Side chain choices in a minibinder against HapK

The target is the bacterial REDY-like protein HapK: MPIVRFVFAALKPGVSAADYERFEREVDYVTAARLKTIVSYRTHRITETGAGLSGGPWDYVERIEVTDRAAYEVELALAGKELIDELYEKYLDKSKTVSVWSELVEP

The starting design is a minibinder of 74 residues: MSEEERDEEILEALIEALRELVAQGRLGGLSREEMAEAVVEQARRRNPEIIPDDEPYERAKRLLEEMIRELRSA

The site centres on a helical stretch of HapK, where nonpolar A70, A71, V74, L76, A77, L78 and I84 lie among charged R69, E73, E75 and K81, with K36 on a nearby loop. The binder meets it with three helices. Every structure and binding outcome here is computed, and none is measured. Each step alters the incumbent, the best design so far, and is judged against it.

Does R32H improve predicted binding, or is it a liability?

Prediction: It's a liability. R32, in the binder's second helix, forms a salt bridge with target E73, despite lying near the target's positive R69. The variant has no reliable pose, plausibly because histidine is too short and too seldom charged to keep that bridge.

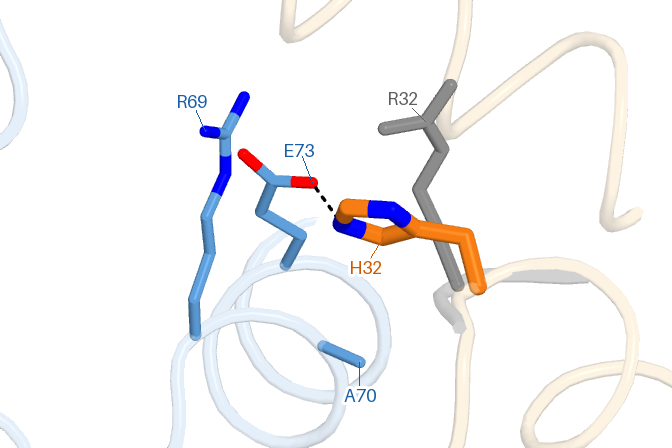
R32H beside target R69, A70 and E73, with the old side chain gray, the new one orange and target residues blue. These views use one predicted model apiece and draw its polar contacts as dashes; a bond that most other predictions lack is treated as absent in the text.

In which direction does M67L shift predicted affinity?

Prediction: Upward, and this becomes the incumbent. In the third helix, methionine rests against target A77, while leucine reaches K81 as well. Binder R19 also gains target K36, binder R32 no longer sits close to target R69, and binder A74 loosens from target Y88. The less flexible leucine may simply fit better.

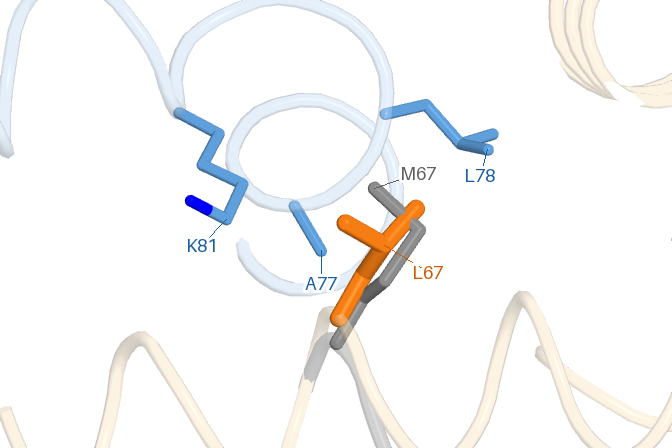
M67L with target A77, L78 and K81.

For the A74N variant, which way does modelled binding move, if at all?

Prediction: No real change, so the incumbent stays. The binder's terminal alanine only grazes target Y88 and K94, and asparagine makes no lasting contact. There seems little to lose here.

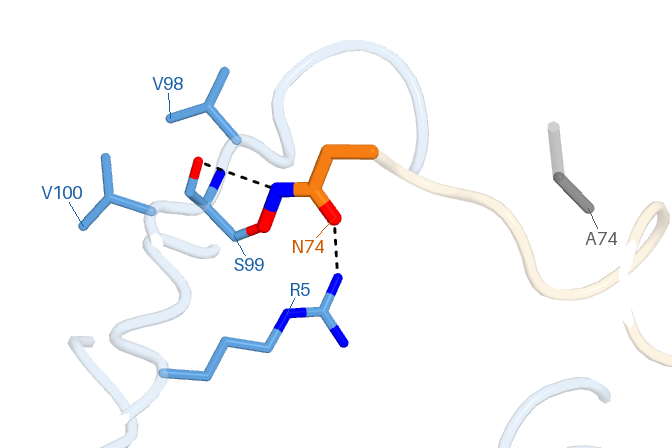
A74N with target R5, V98, S99 and V100, the old binder laid onto the new pose.

Would L71A+A74N be a stronger or a weaker candidate?

Prediction: Weaker, it seems. Binder L71, in the third helix, lies against target L76, A77 and I84, and the variant cannot be placed with confidence. Since A74N alone is neutral, the likely cause is the nonpolar surface lost when leucine shrinks to alanine.

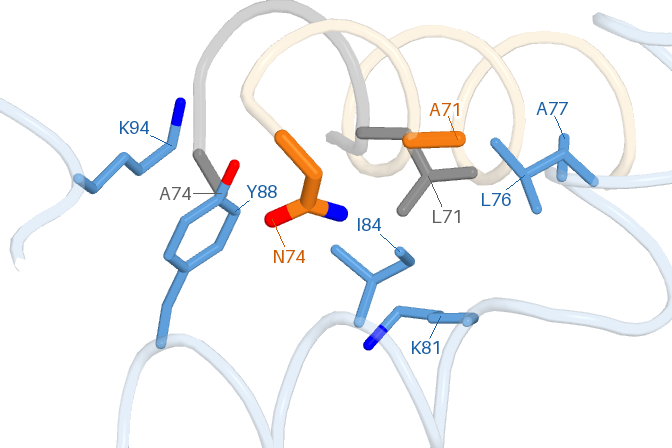
L71A+A74N laid onto the earlier design's pose, with target L76, A77, I84, Y88 and K94.

Gain, loss or no change from I15P?

Prediction: Loss. I15, in the binder's first helix, touches target L78, and with proline no dependable complex emerges. Proline lacks the backbone hydrogen that a helix needs for bonding, so it may disturb both helix and contact.

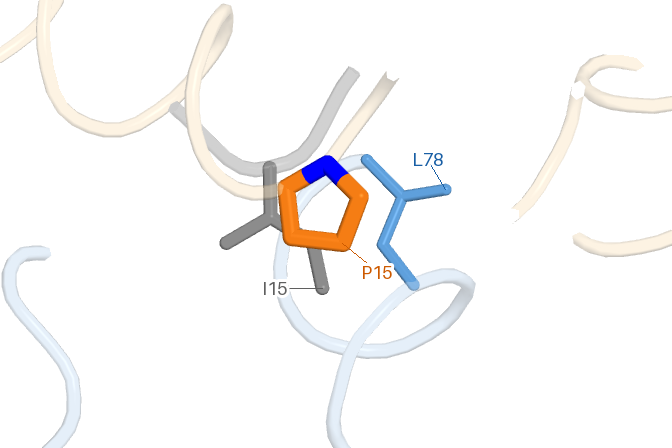
I15P with target L78.

Does G28R help predicted binding, or is it a liability?

Prediction: It's a serious liability. G28 sits in a binder loop and only brushes target D68, so its contacts don't explain why the variant's pose is uncertain. Perhaps the loop needs backbone angles that come easily only to glycine.

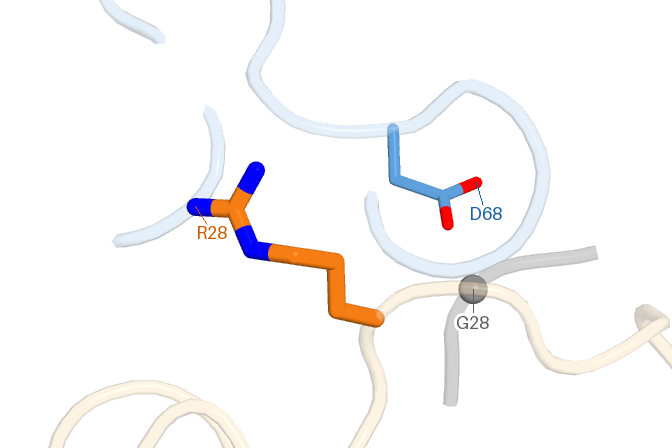
G28R with target D68.

Which way does I15F shift the expected affinity?

Prediction: Downward. Phenylalanine is hydrophobic, like the isoleucine that meets target L78, yet the binder finds no settled position. Shape probably matters here as well as hydrophobicity.

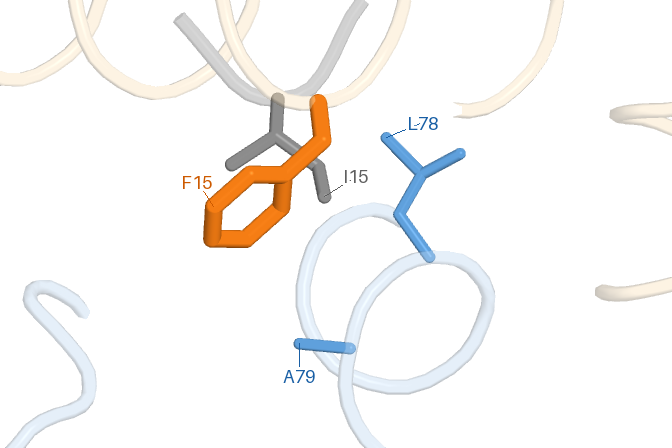
I15F with target L78 and A79.

For I15W, what is the direction of any change in computed binding?

Prediction: Downward; binding deteriorates. A still larger ring replaces the side chain facing target L78, and the placement is again doubtful. Together, proline, phenylalanine and tryptophan suggest that this position suits a compact aliphatic side chain on a regular helix.

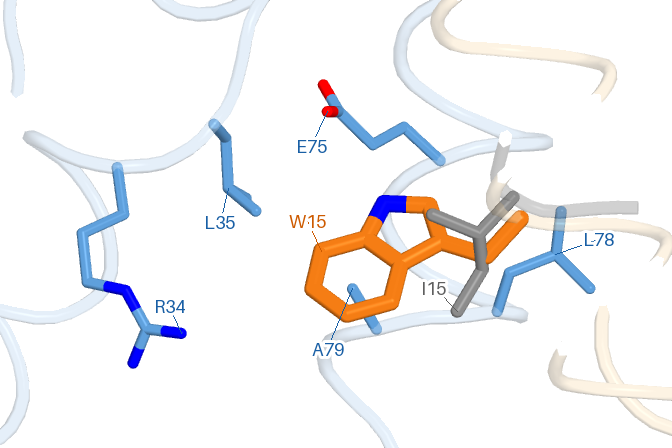
I15W with target R34, L35, E75, L78 and A79.

Would L67F make a stronger or a weaker candidate?

Prediction: Much weaker, it seems. Binder L67 fits against target A77 and K81, whereas phenylalanine yields no trustworthy pose. With leucine ahead of methionine too, the spot appears to prefer a branched side chain of moderate size.

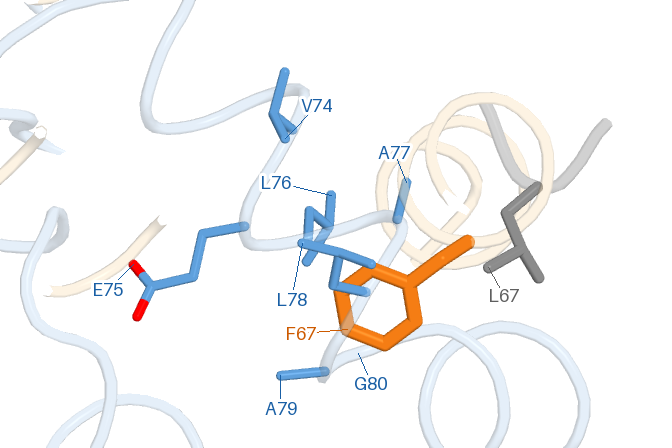
L67F laid onto the earlier design's pose, with target residues V74 through G80.

Gain, loss or no change from L30F+A36G?

Prediction: A large loss. Binder L30, in a loop, skims target A70, and binder A36, in the second helix, skims target V74. Such faint contacts hardly explain the unresolved complex. The ring might crowd the binder's fold, or glycine might loosen its helix, but the two effects cannot be separated.

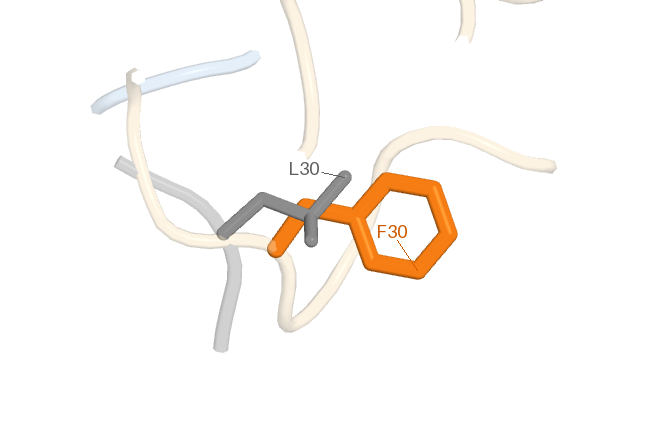
L30F, with no target residue close enough to be drawn.

Does L71W improve modelled binding, or is it a liability?

Prediction: It's a liability. Leucine's fit against target L76, A77 and I84 gives way to an uncertain arrangement. Taken with the earlier alanine variant, this suggests that a side chain here can be too large as well as too small.

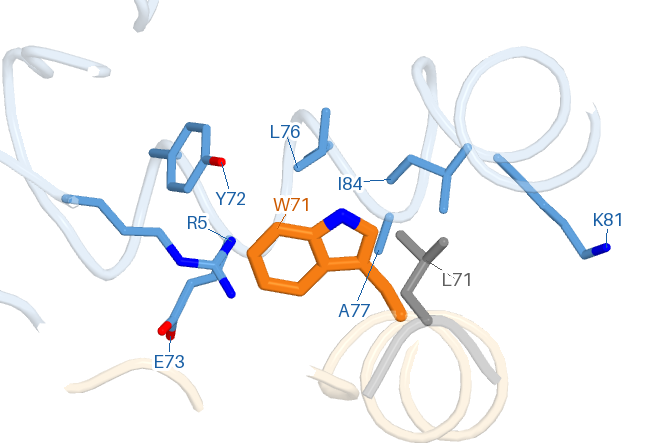
L71W with target E73, L76, A77, K81 and I84.

In which direction does R32H+L64Y move predicted affinity?

Prediction: Sharply downward. Binder R32 pairs with target E73, and binder L64, in the third helix, covers target V74 and L78. No convincing pose survives their replacement. R32H already hurts the starting design; a bulky tyrosine with a polar tip may add to the damage, though it is not tested alone.

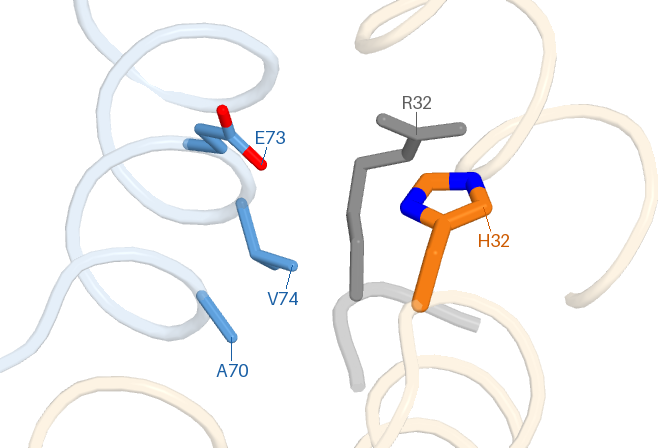
R32H with target A70, E73 and V74, the variant laid onto the earlier design's pose.

For R19W+E70W, which way does computed binding move, if at all?

Prediction: Strongly upward, and both substitutions enter the incumbent. In the first helix, W19 keeps arginine's contact with target K36 and adds a hydrogen bond to target E75. In the third, W70 trades glutamate's salt bridge with target K81 for packing against K81 and I84. Binder I15 gains target E75, binder L71 exchanges target I84 for E73, and binder L67 loses target K81.

Tryptophan can lie along the nonpolar stem of a lysine, and removing arginine takes a positive charge away from target K36. Either may help, but neither substitution can be credited alone.

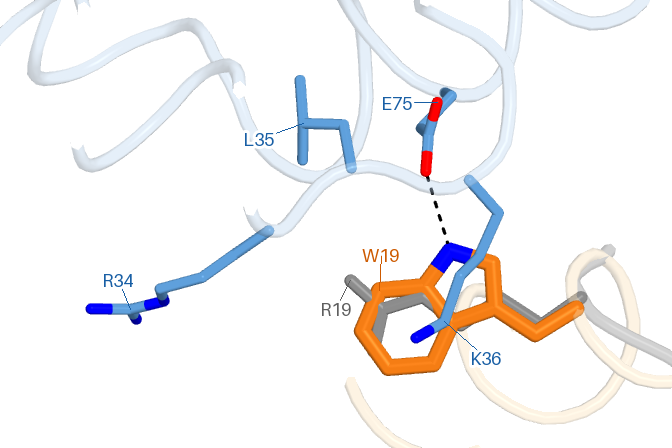
R19W with target R34, L35, K36 and E75.

Would M35I be a stronger or a weaker candidate?

Prediction: Stronger, it seems, and it is carried forward. From the second helix, isoleucine touches target A70, A71 and V74, just as methionine does. Binder L18 gains target L78, binder I15 loses target E75, and binder R32 packs less closely against target E73 while keeping its salt bridge. These shifts give no clear explanation, though a stiffer side chain may pay less to settle into place.

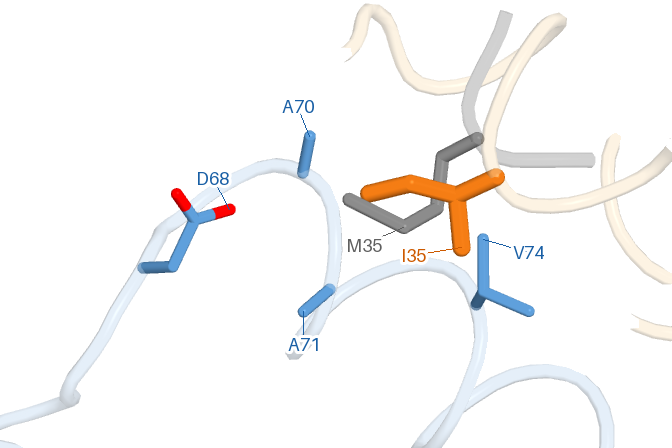
M35I with target D68, A70, A71 and V74.

Gain, loss or no change from R32A+L71A?

Prediction: A large loss. Alanines remove the charge that binder R32 offers target E73 and most of the surface that binder L71 sets against target E73, L76 and A77. The complex is no longer modelled with confidence, and each substitution's share is unknown.

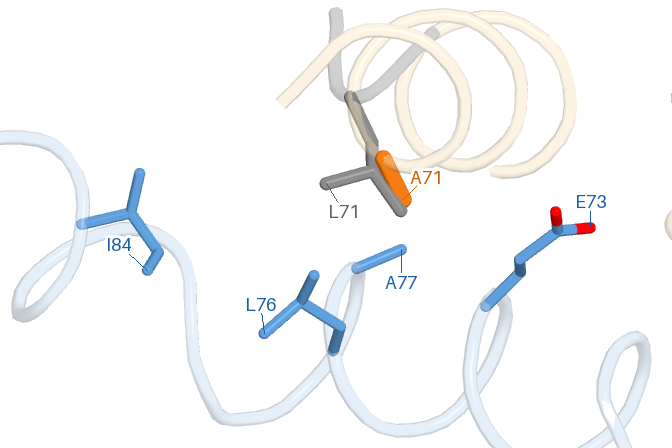
L71A with target E73, L76, A77 and I84.

Does L18Q+I35L improve predicted binding, or is it a liability?

Prediction: It's a major liability. Binder L18, in the first helix, contacts target V74, E75 and L78. Glutamine keeps the latter two and hydrogen bonds to the backbone of target A71, but loses V74. Binder L35 also loses target V74, while retaining A70 and A71. The new bond apparently cannot make up for uncovering that valine, although either substitution could dominate.

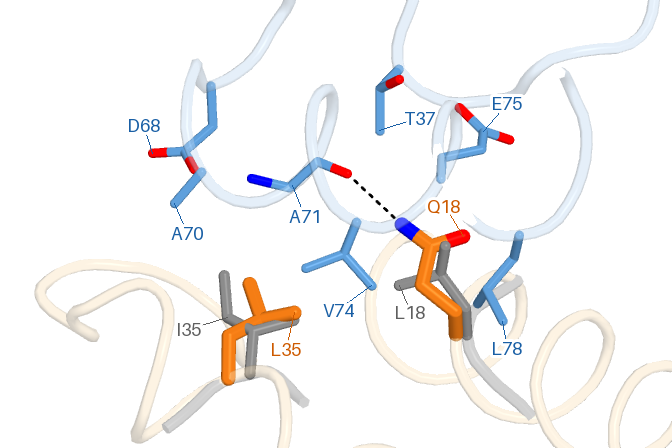
L18Q+I35L with target A70, A71, V74, E75 and L78.

Which way does V39F shift the expected affinity?

Prediction: Steeply downward. V39, in the binder's second helix, has no persistent target contact, so lost contacts cannot explain why the variant lacks a reliable pose. The larger ring may disrupt packing among the binder's own helices.

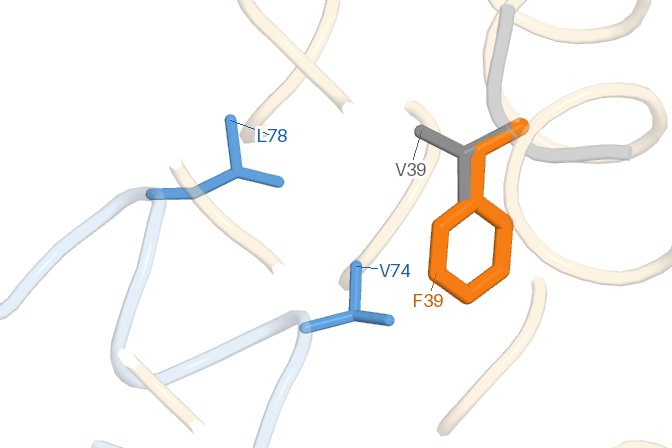
V39F laid onto the earlier design's pose, with target V74 and L78.

For W70P, what is the direction of any change in modelled binding?

Prediction: Far downward. Proline keeps none of tryptophan's hold on target K81 and I84. Neighbouring binder L71 also loses target L76, although binder R32 regains packing against target E73. Losing the ring and distorting the third helix probably both contribute.

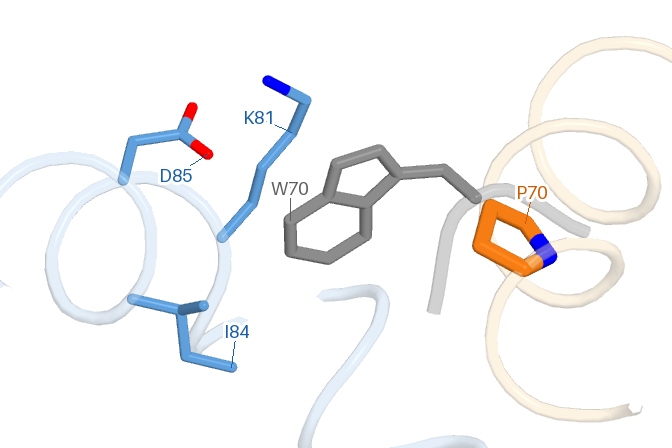
W70P with target K81, I84 and D85.

The best design overall carries R19W+M35I+M67L+E70W, has a confidently modelled interface and is predicted to bind far better than the start: MSEEERDEEILEALIEALWELVAQGRLGGLSREEIAEAVVEQARRRNPEIIPDDEPYERAKRLLEELIRWLRSA

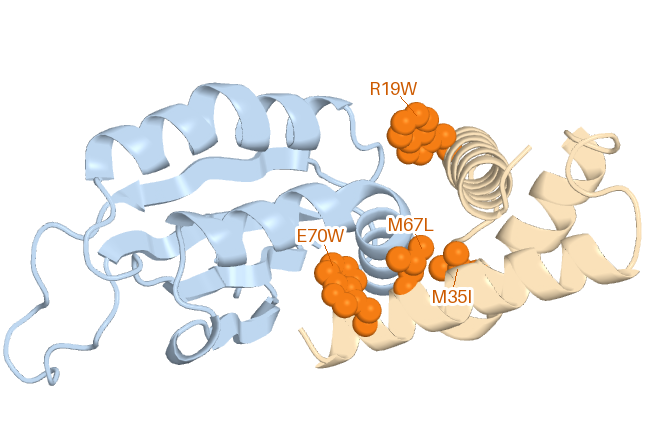
The final complex, with the target pale blue, the binder pale orange and the side chains that differ from the start as orange spheres.

What, then, does HapK want from a binder? The predictions favor medium-sized aliphatic side chains over its nonpolar patch. Binder L14, I15, L18, L64 and L67 gather around target L78, binder L18 and I35 cover target V74, and binder L67 and L71 meet target A77. Around this patch they favor binder R32 for its salt bridge to target E73, and the two tryptophans, introduced only as a pair: W19 at target K36 and E75, and W70 at target K81 and I84.

The predictions disfavor aromatic rings at binder positions 15, 39, 67 and 71, proline at helical positions 15 and 70, and arginine in place of the loop glycine G28. They also argue against shrinking binder L71, giving up the charge on binder R32, or uncovering target V74, even in exchange for a hydrogen bond.